# Fitting a minibinder to FK506-binding protein 6

The surface we are looking at belongs to FK506-binding protein 6. It runs from a set of strands with exposed leucines across loops rich in charged residues and prolines, and a helical minibinder of 65 residues was modelled over it.

Here is the target: GEGDDAPGQSLYERLSQRMLDISGDRGVLKDVIREGAGDLVAPDASVLVKYSGYLEHMDRPFDSNYFRKTPRLMKLGEDITLWGMELGLLSMRRGELARFLFKPNYAYGTLGCPPLIPPNTTVLFEIELLDFLD

And here is the starting binder: MKKKLSEKAQLKRFLQLAYEYALAYGDDDDAIDFLTRILLRFASKEEKEMLRRHYGDEVERYFRR

Structure prediction before any mutation:
């Protein structure tokens, strides 16, 4: 078929071909790893999450609370986080584990976050929604 | 733009930003633990109960001074 395994495609380019566009402009792509249950997270919910963020060329996450075992609690719509993170969480159900690609404008933008995150960088996040309160 | 934040909410947002930058710059675990303690002091009773369900009694260290 067309659009098949062209030589030289990056890993993220290959992953993106199988992922669901949840932003409407392919800026946030989603792949469900383990389905959750119940209703979608409410827009103003307090969410409890576990996550790991990755750069394409790195084996270890640049950020993760799995290894640190620190809780990450945030209130959607109020607390500061990446736009991609907020959109991703709004697509999830309690107990869901999903993988996301965030284009720069949904992540760290044209400036990046030196020295760890270069400018104009697509990042991968694995996010587990442990629970939420609305 | 539309919503005016109270001083407490503004402080929480500032601390949240500091937390995100500390995480992004790979700061040491002590700094992240400290910011986590401060931020979790803003948690409601219901949010603390949710934290206890998922993290057990060890999370209590974040609720004390």
């Amino acid at each position: 078929g067309e659009g098949d395994d062209a030589p030289g495609q990056s890993l993220y380019e290959r992953l993106s071909q199988r992922m669901l566009d949840i932003s409407g402009d392919r800026g946030v792509l989603k792949d469900v790893i383990r389905e959750g249950a119940g209703d979608l997270v409410a827009p103003d919910a307090s969410v409890l999450v576990k996550y790991s963020g990755y750069l394409e060329h790195m084996d270890r996450p640049f950020d993760s609370n799995y290894f640190r075992k620190t809780p990450r609690l945030m209130k959607l719509g109020e607390d500061i986080t990446l736009w991609g993170m907020e959109l991703g969480l709004l697509s999830m159900r309690r107990g869901e584990l999903a993988r996301f690609l965030f284009k720069p404008n949904y992540a760290y933008g044209t400036l990046g976050c030196p020295p760890l995150i270069p400018p104009n960088t697509t990042v991968l996040f694995e996010i587990e929604l442990l629970d939420f309160l609305d | 733009m539309k919503k005016k934040l109270s001083e407490k909410a503004q402080l929480k947002r500032f601390l949240q930003l500091a937390y995100e930058y500390a995480l992004a710059y790979g700061d040491d675990d002590d700094a992240i633990d400290f910011l986590t303690r401060i931020l979790l002091r803003f948690a409601s009773k219901e949010e603390k109960e949710m934290l206890r369900r998922h993290y057990g009694d060890e999370v209590e260290r974040y609720f004390r001074r």

Every structure and outcome that follows was computed, with predicted complexes judged at their interface, and nothing was measured.

At the start, binder helix 1 lay along the target's loops, helix 2 touched target R68, P71 and L73, and helix 3 covered the strands around target L48. Each design was compared with the template, meaning the best binder up to that point.

## 1. Y to F at position 55

Basically, Y to F at position 55 pushed predicted binding downward. Either ring, here on helix 3, rested against target L48, P71 and L130. Far away, binder K12 and Q16 lost contact with target D79, but the local packing did not explain the cost of removing a hydroxyl. Tyrosine stayed.

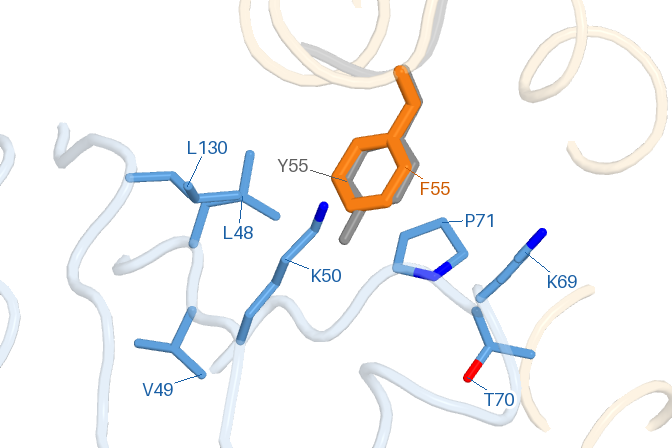
Y to F at position 55, with the old side chain gray, the new one orange, and target residues including L48, P71 and L130 blue. Throughout, dashed lines are the polar contacts of just the one model drawn; the discussion ignores those that don't recur across predictions.

## 2. E to R at position 20

The design with E to R at position 20 came out level in predicted affinity. On helix 1, glutamate had formed a salt bridge with target R72, whereas arginine only grazed target I80, T81, L82 and Y108. That bridge was apparently dispensable, though the template stood.

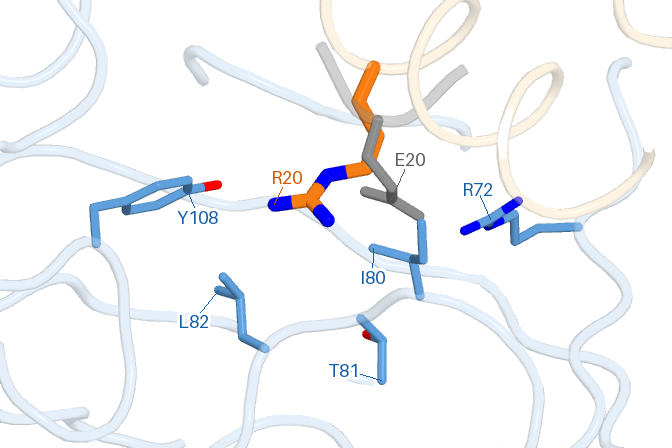
E to R at position 20, with target R72, I80, T81, L82 and Y108.

## 3. E to R at position 7, R to K at position 13

Modelled with the target, the design with E to R at position 7 and R to K at position 13 seemed no different as a binder. Both sat on helix 1, where position 7 had no stable contact either way. Binder K13 still leaned on target I80 but lacked arginine's hydrogen bond to the target E78 backbone. Neither change was kept.

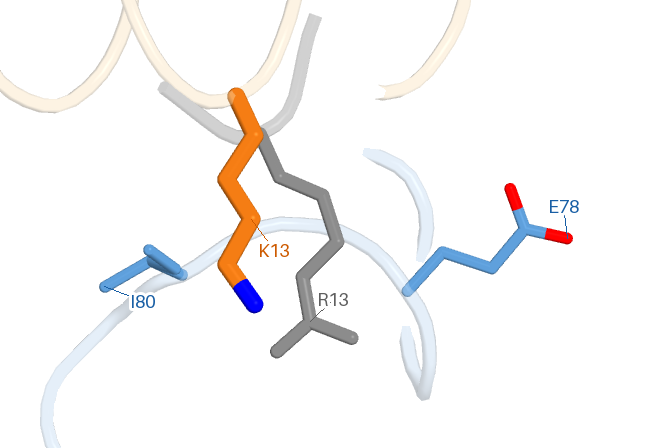
R to K at position 13, with target E78 and I80.

## 4. D to Y at position 29, E to M at position 47

Together, D to Y at position 29 and E to M at position 47 lowered predicted binding. Binder D29, on helix 2, had touched target R68. Binder E47, on helix 3, had hydrogen-bonded to target S46 while lying against target L73 and L133. The new design could not be placed reliably, so neither change could be singled out, and both were dropped.

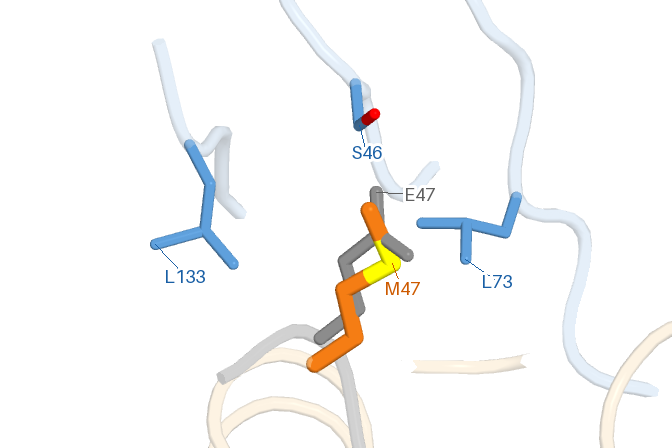
E to M at position 47, with target S46, L73 and L133.

## 5. A to D at position 43, E to Q at position 47

Pairing A to D at position 43 with E to Q at position 47 gave a loss in predicted affinity. Binder A43, in a loop, had just brushed target L73. A charge beside that leucine may have been unwelcome, or glutamine may have replaced glutamate poorly. With the pose uncertain, the question stayed open, and the template stood.

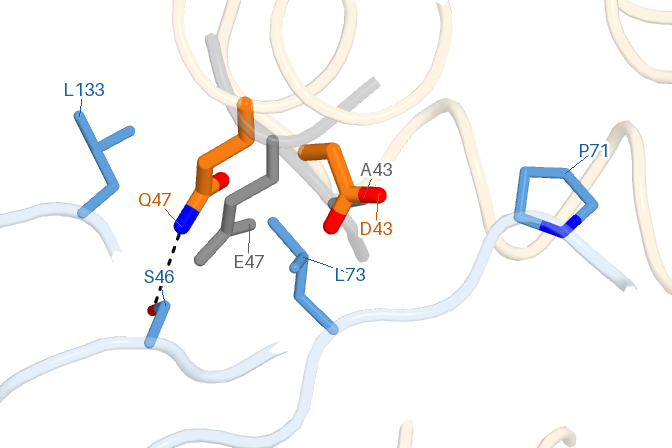
A to D at position 43 and E to Q at position 47, with target S46, P71, L73 and L133.

## 6. I to V at position 32

In the modelled complex, I to V at position 32 made a seemingly equivalent binder. The shorter side chain on helix 2 still reached target R68, suggesting that the extra carbon added little. Elsewhere, binder Y25 lost its hydrogen bond to the target P114 backbone. Isoleucine remained.

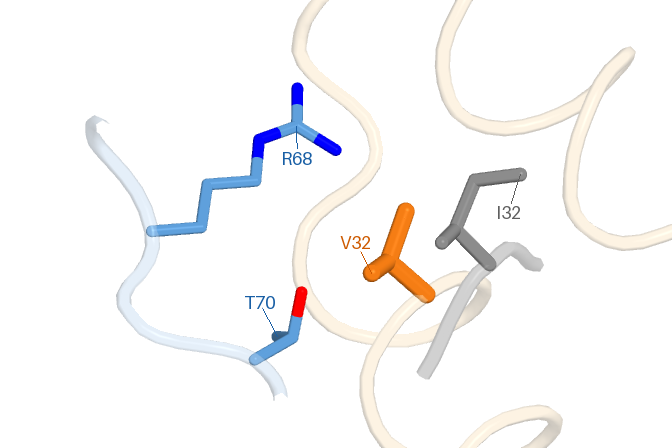
I to V at position 32, with target R68 and T70.

## 7. E to L at position 47

Changing E to L at position 47 drove predicted binding down and left no trustworthy pose. Leucine might look suitable beside target L73 and L133, but its side chain cannot hydrogen-bond to target S46. That may have been part of the cost, and glutamate stayed.

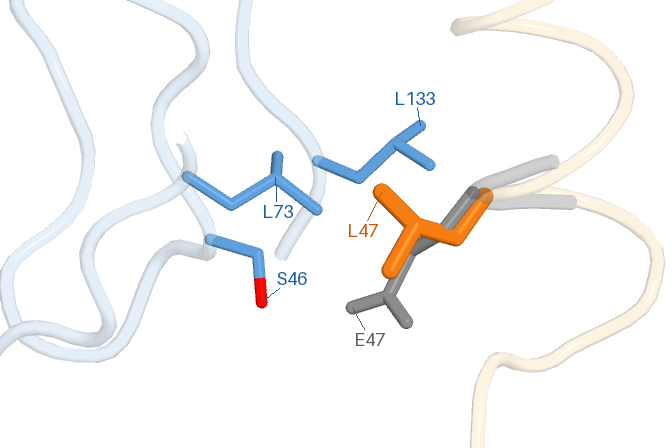
E to L at position 47, with target S46, L73 and L133.

## 8. Q to H at position 16

The design with Q to H at position 16 gained predicted affinity. Glutamine, on helix 1, had simply rested on target D79. Histidine kept that contact, reached target M74 and hydrogen-bonded to target R72, so a flat ring with polar nitrogens plausibly suited this mixed patch. Nearby, binder Y19 and E20 gained hydrogen bonds to target T70 and T81, respectively. This became the template.

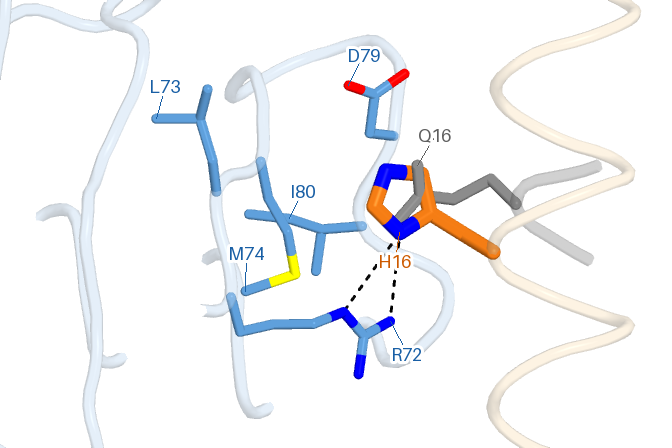
Q to H at position 16, with target R72, M74 and D79.

## 9. M to E at position 50

Modelled with the target, M to E at position 50 looked like a much weaker binder. Methionine had stretched from helix 3 across target L48, D131, F132 and L133. No dependable pose emerged, but a negative charge among greasy side chains and beside an aspartate was a likely problem. Methionine was retained.

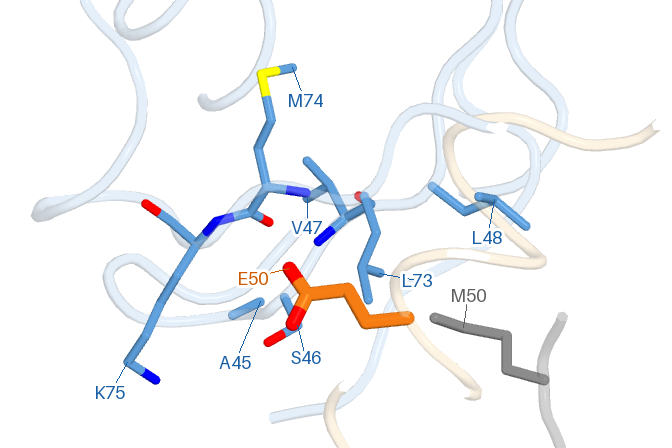
M to E at position 50, laid onto the template's pose, with target S46, L48 and L73.

## 10. E to K at position 47

Basically, E to K at position 47 sent predicted binding sharply downward. Yet lysine still hydrogen-bonded to target S46 and touched target L73 and L133, so that bond alone seemed insufficient. Farther off, binder K12 lost its salt bridge to target D79, and binder H16 lost its bond to target R72 and its contact with target M74. Reversing the charge may have shifted the whole fit, and the change was discarded.

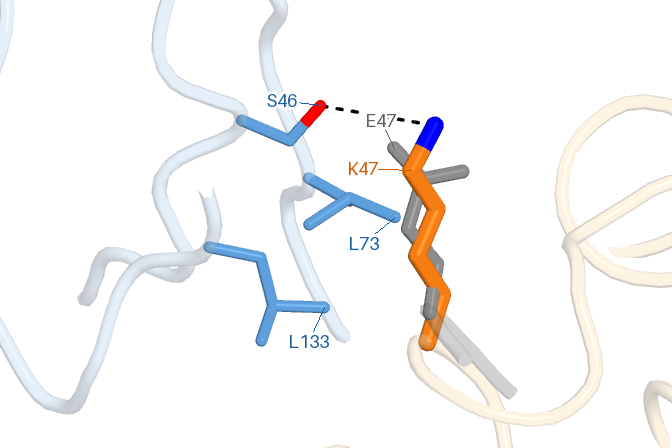
E to K at position 47, with target S46, L73 and L133.

## 11. E to T at position 20, E to V at position 46

Combining E to T at position 20 with E to V at position 46 brought a predicted affinity gain. Threonine gave up glutamate's links to target R72 and T81 and hydrogen-bonded to target D63, a natural partner for a hydroxyl. On helix 3, valine settled against target L133, which glutamate had hardly reached. Binder Y21 also gained a hydrogen bond to the target P114 backbone. Either change could have been responsible, and both entered the template.

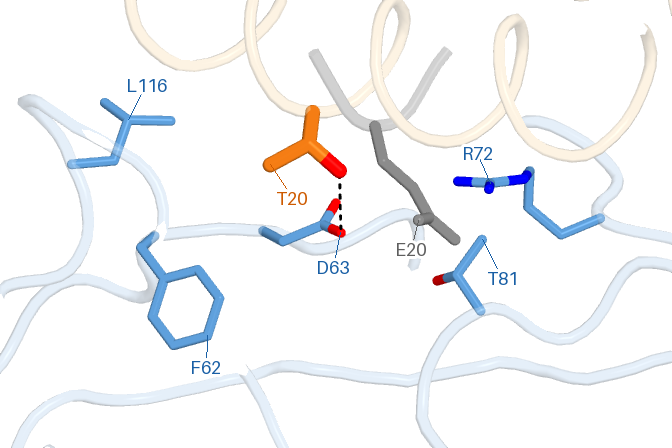
E to T at position 20, with target D63, R72 and T81.

## 12. L to H at position 23

In the modelled complex, L to H at position 23 made a seemingly stronger binder. Leucine, on helix 1, had lain against target D63 and S64. Histidine held both, added target P61 and hydrogen-bonded to the target F62 backbone, probably satisfying a polar group that leucine could not. Binder Y25 also picked up target L116. The change was carried forward.

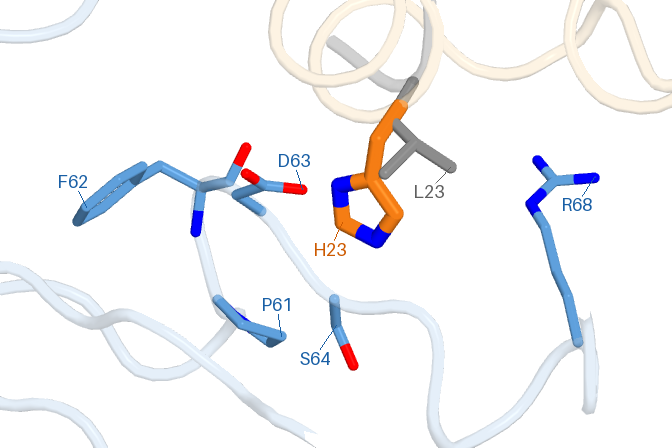
L to H at position 23, with target P61, F62, D63 and S64.

## 13. Y to D at position 55

Changing Y to D at position 55 pushed predicted binding far down, and the binder's placement became uncertain. Tyrosine had covered target L48, P71 and L130, and a short, charged aspartate was presumably a poor match for that nonpolar patch. The template kept its ring.

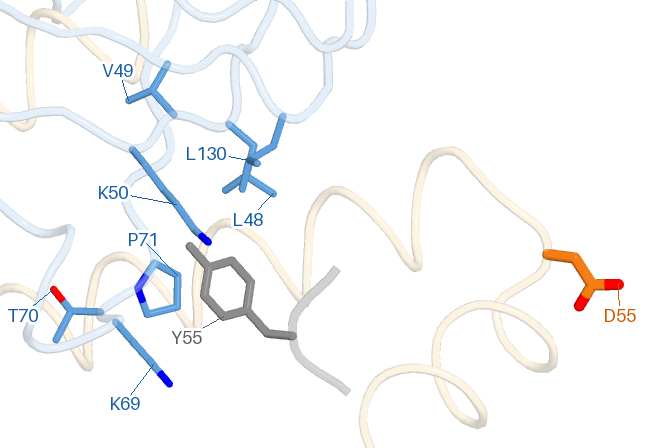
Y to D at position 55, laid onto the template's pose, with target L48, P71 and L130.

## 14. K to R at position 12

The design with K to R at position 12 suffered a large loss in predicted affinity. From helix 1, lysine had bridged both target E78 and D79, while arginine engaged only D79. Binder R13 also lost its bond to the target E78 backbone. The charge was the same, so the broader tip perhaps fitted this acidic loop less well. Lysine stayed.

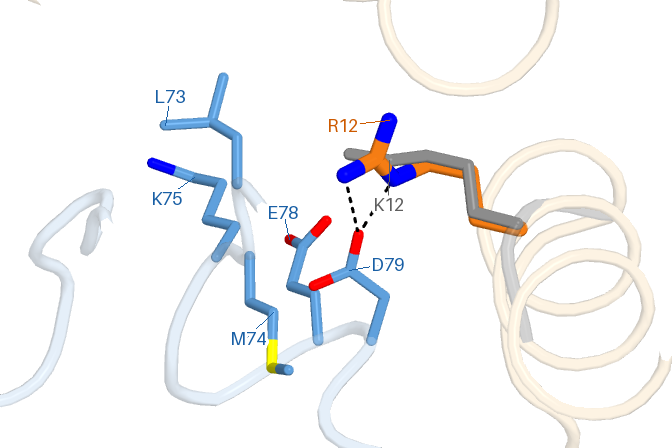
K to R at position 12, with target E78 and D79.

## 15. H to M at position 23, A to I at position 24

Modelled with the target, the design with H to M at position 23 and A to I at position 24 seemed a weaker binder. Methionine lay against target S64, N65 and R68, without the bond to the target F62 backbone. Alanine had touched only target L116, and isoleucine added target D63, Y108 and C113. Back along helix 1, binder K12 let go of target D79. Neither change was kept.

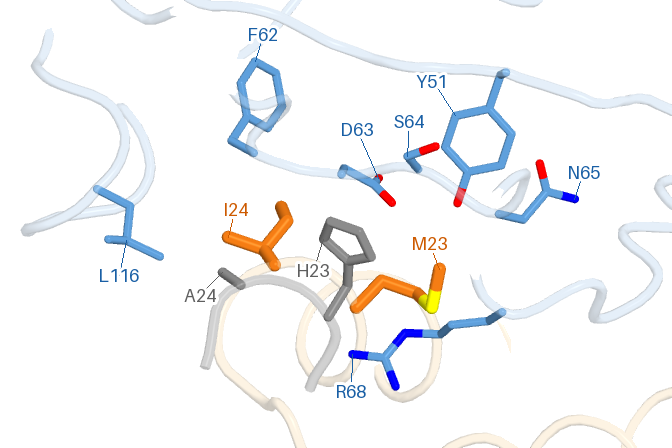
H to M at position 23 and A to I at position 24, with target F62, D63, S64, N65, R68 and L116.

## 16. A to I at position 24

On its own, A to I at position 24 moved predicted binding downward. Isoleucine reached target D63, Y108, L116 and I117, but binder A9, K12 and R13 lost packing against target E78, D79 and T81, respectively. Extra bulk at one end of helix 1 may have loosened its hold toward the other. Alanine remained.

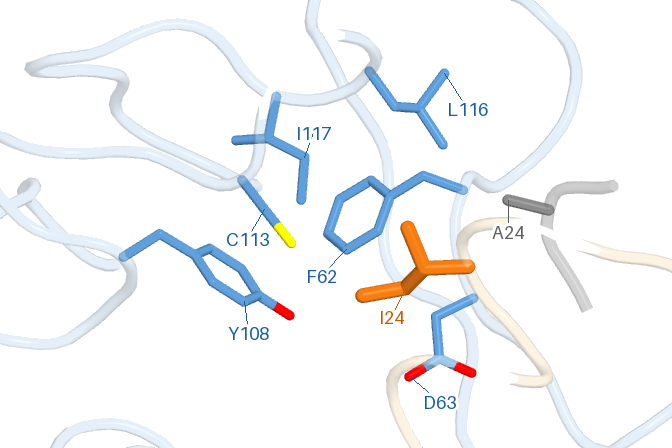
A to I at position 24, with target D63, Y108, L116 and I117.

## What this target wants

The best design was the template from design 12, predicted to bind far better than the start. It carried Q to H at position 16, E to T at position 20, L to H at position 23 and E to V at position 46.

Here is its sequence: MKKKLSEKAQLKRFLHLAYTYAHAYGDDDDAIDFLTRILLRFASKVEKEMLRRHYGDEVERYFRR

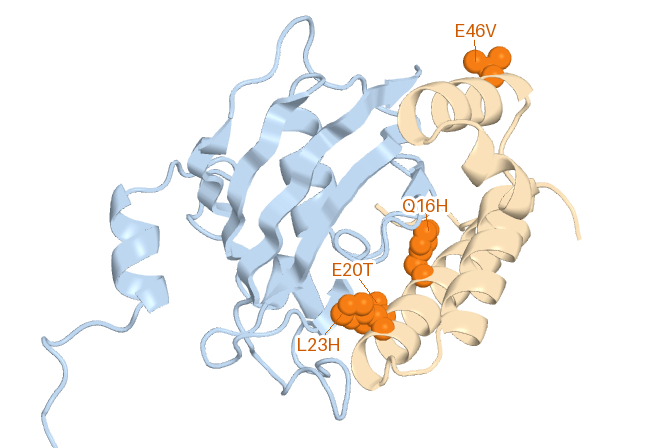
The whole final complex, with the target pale blue, the binder pale orange and the changed side chains H16, T20, H23 and V46 as orange spheres.

Along the target's loops, the predictions favored polar side chains of particular shapes. They preferred lysine at binder position 12 for target E78 and D79, and histidines at 16 and 23 that could both pack and hydrogen-bond. Beside them, a small alanine suited position 24. Binder T20 and V46 were favored as a pair, with their separate contributions unknown.

Over the strands, the predictions favored nonpolar cover from binder M50 and Y55, with the tyrosine's hydroxyl included. They also favored glutamate at binder position 47, where every design carrying a replacement fared worse.

They argued against acids at binder positions 50 and 55, a reversed charge at 47 and added bulk at 24. Even mild-looking swaps, arginine at 12 or phenylalanine at 55, came at a predicted cost.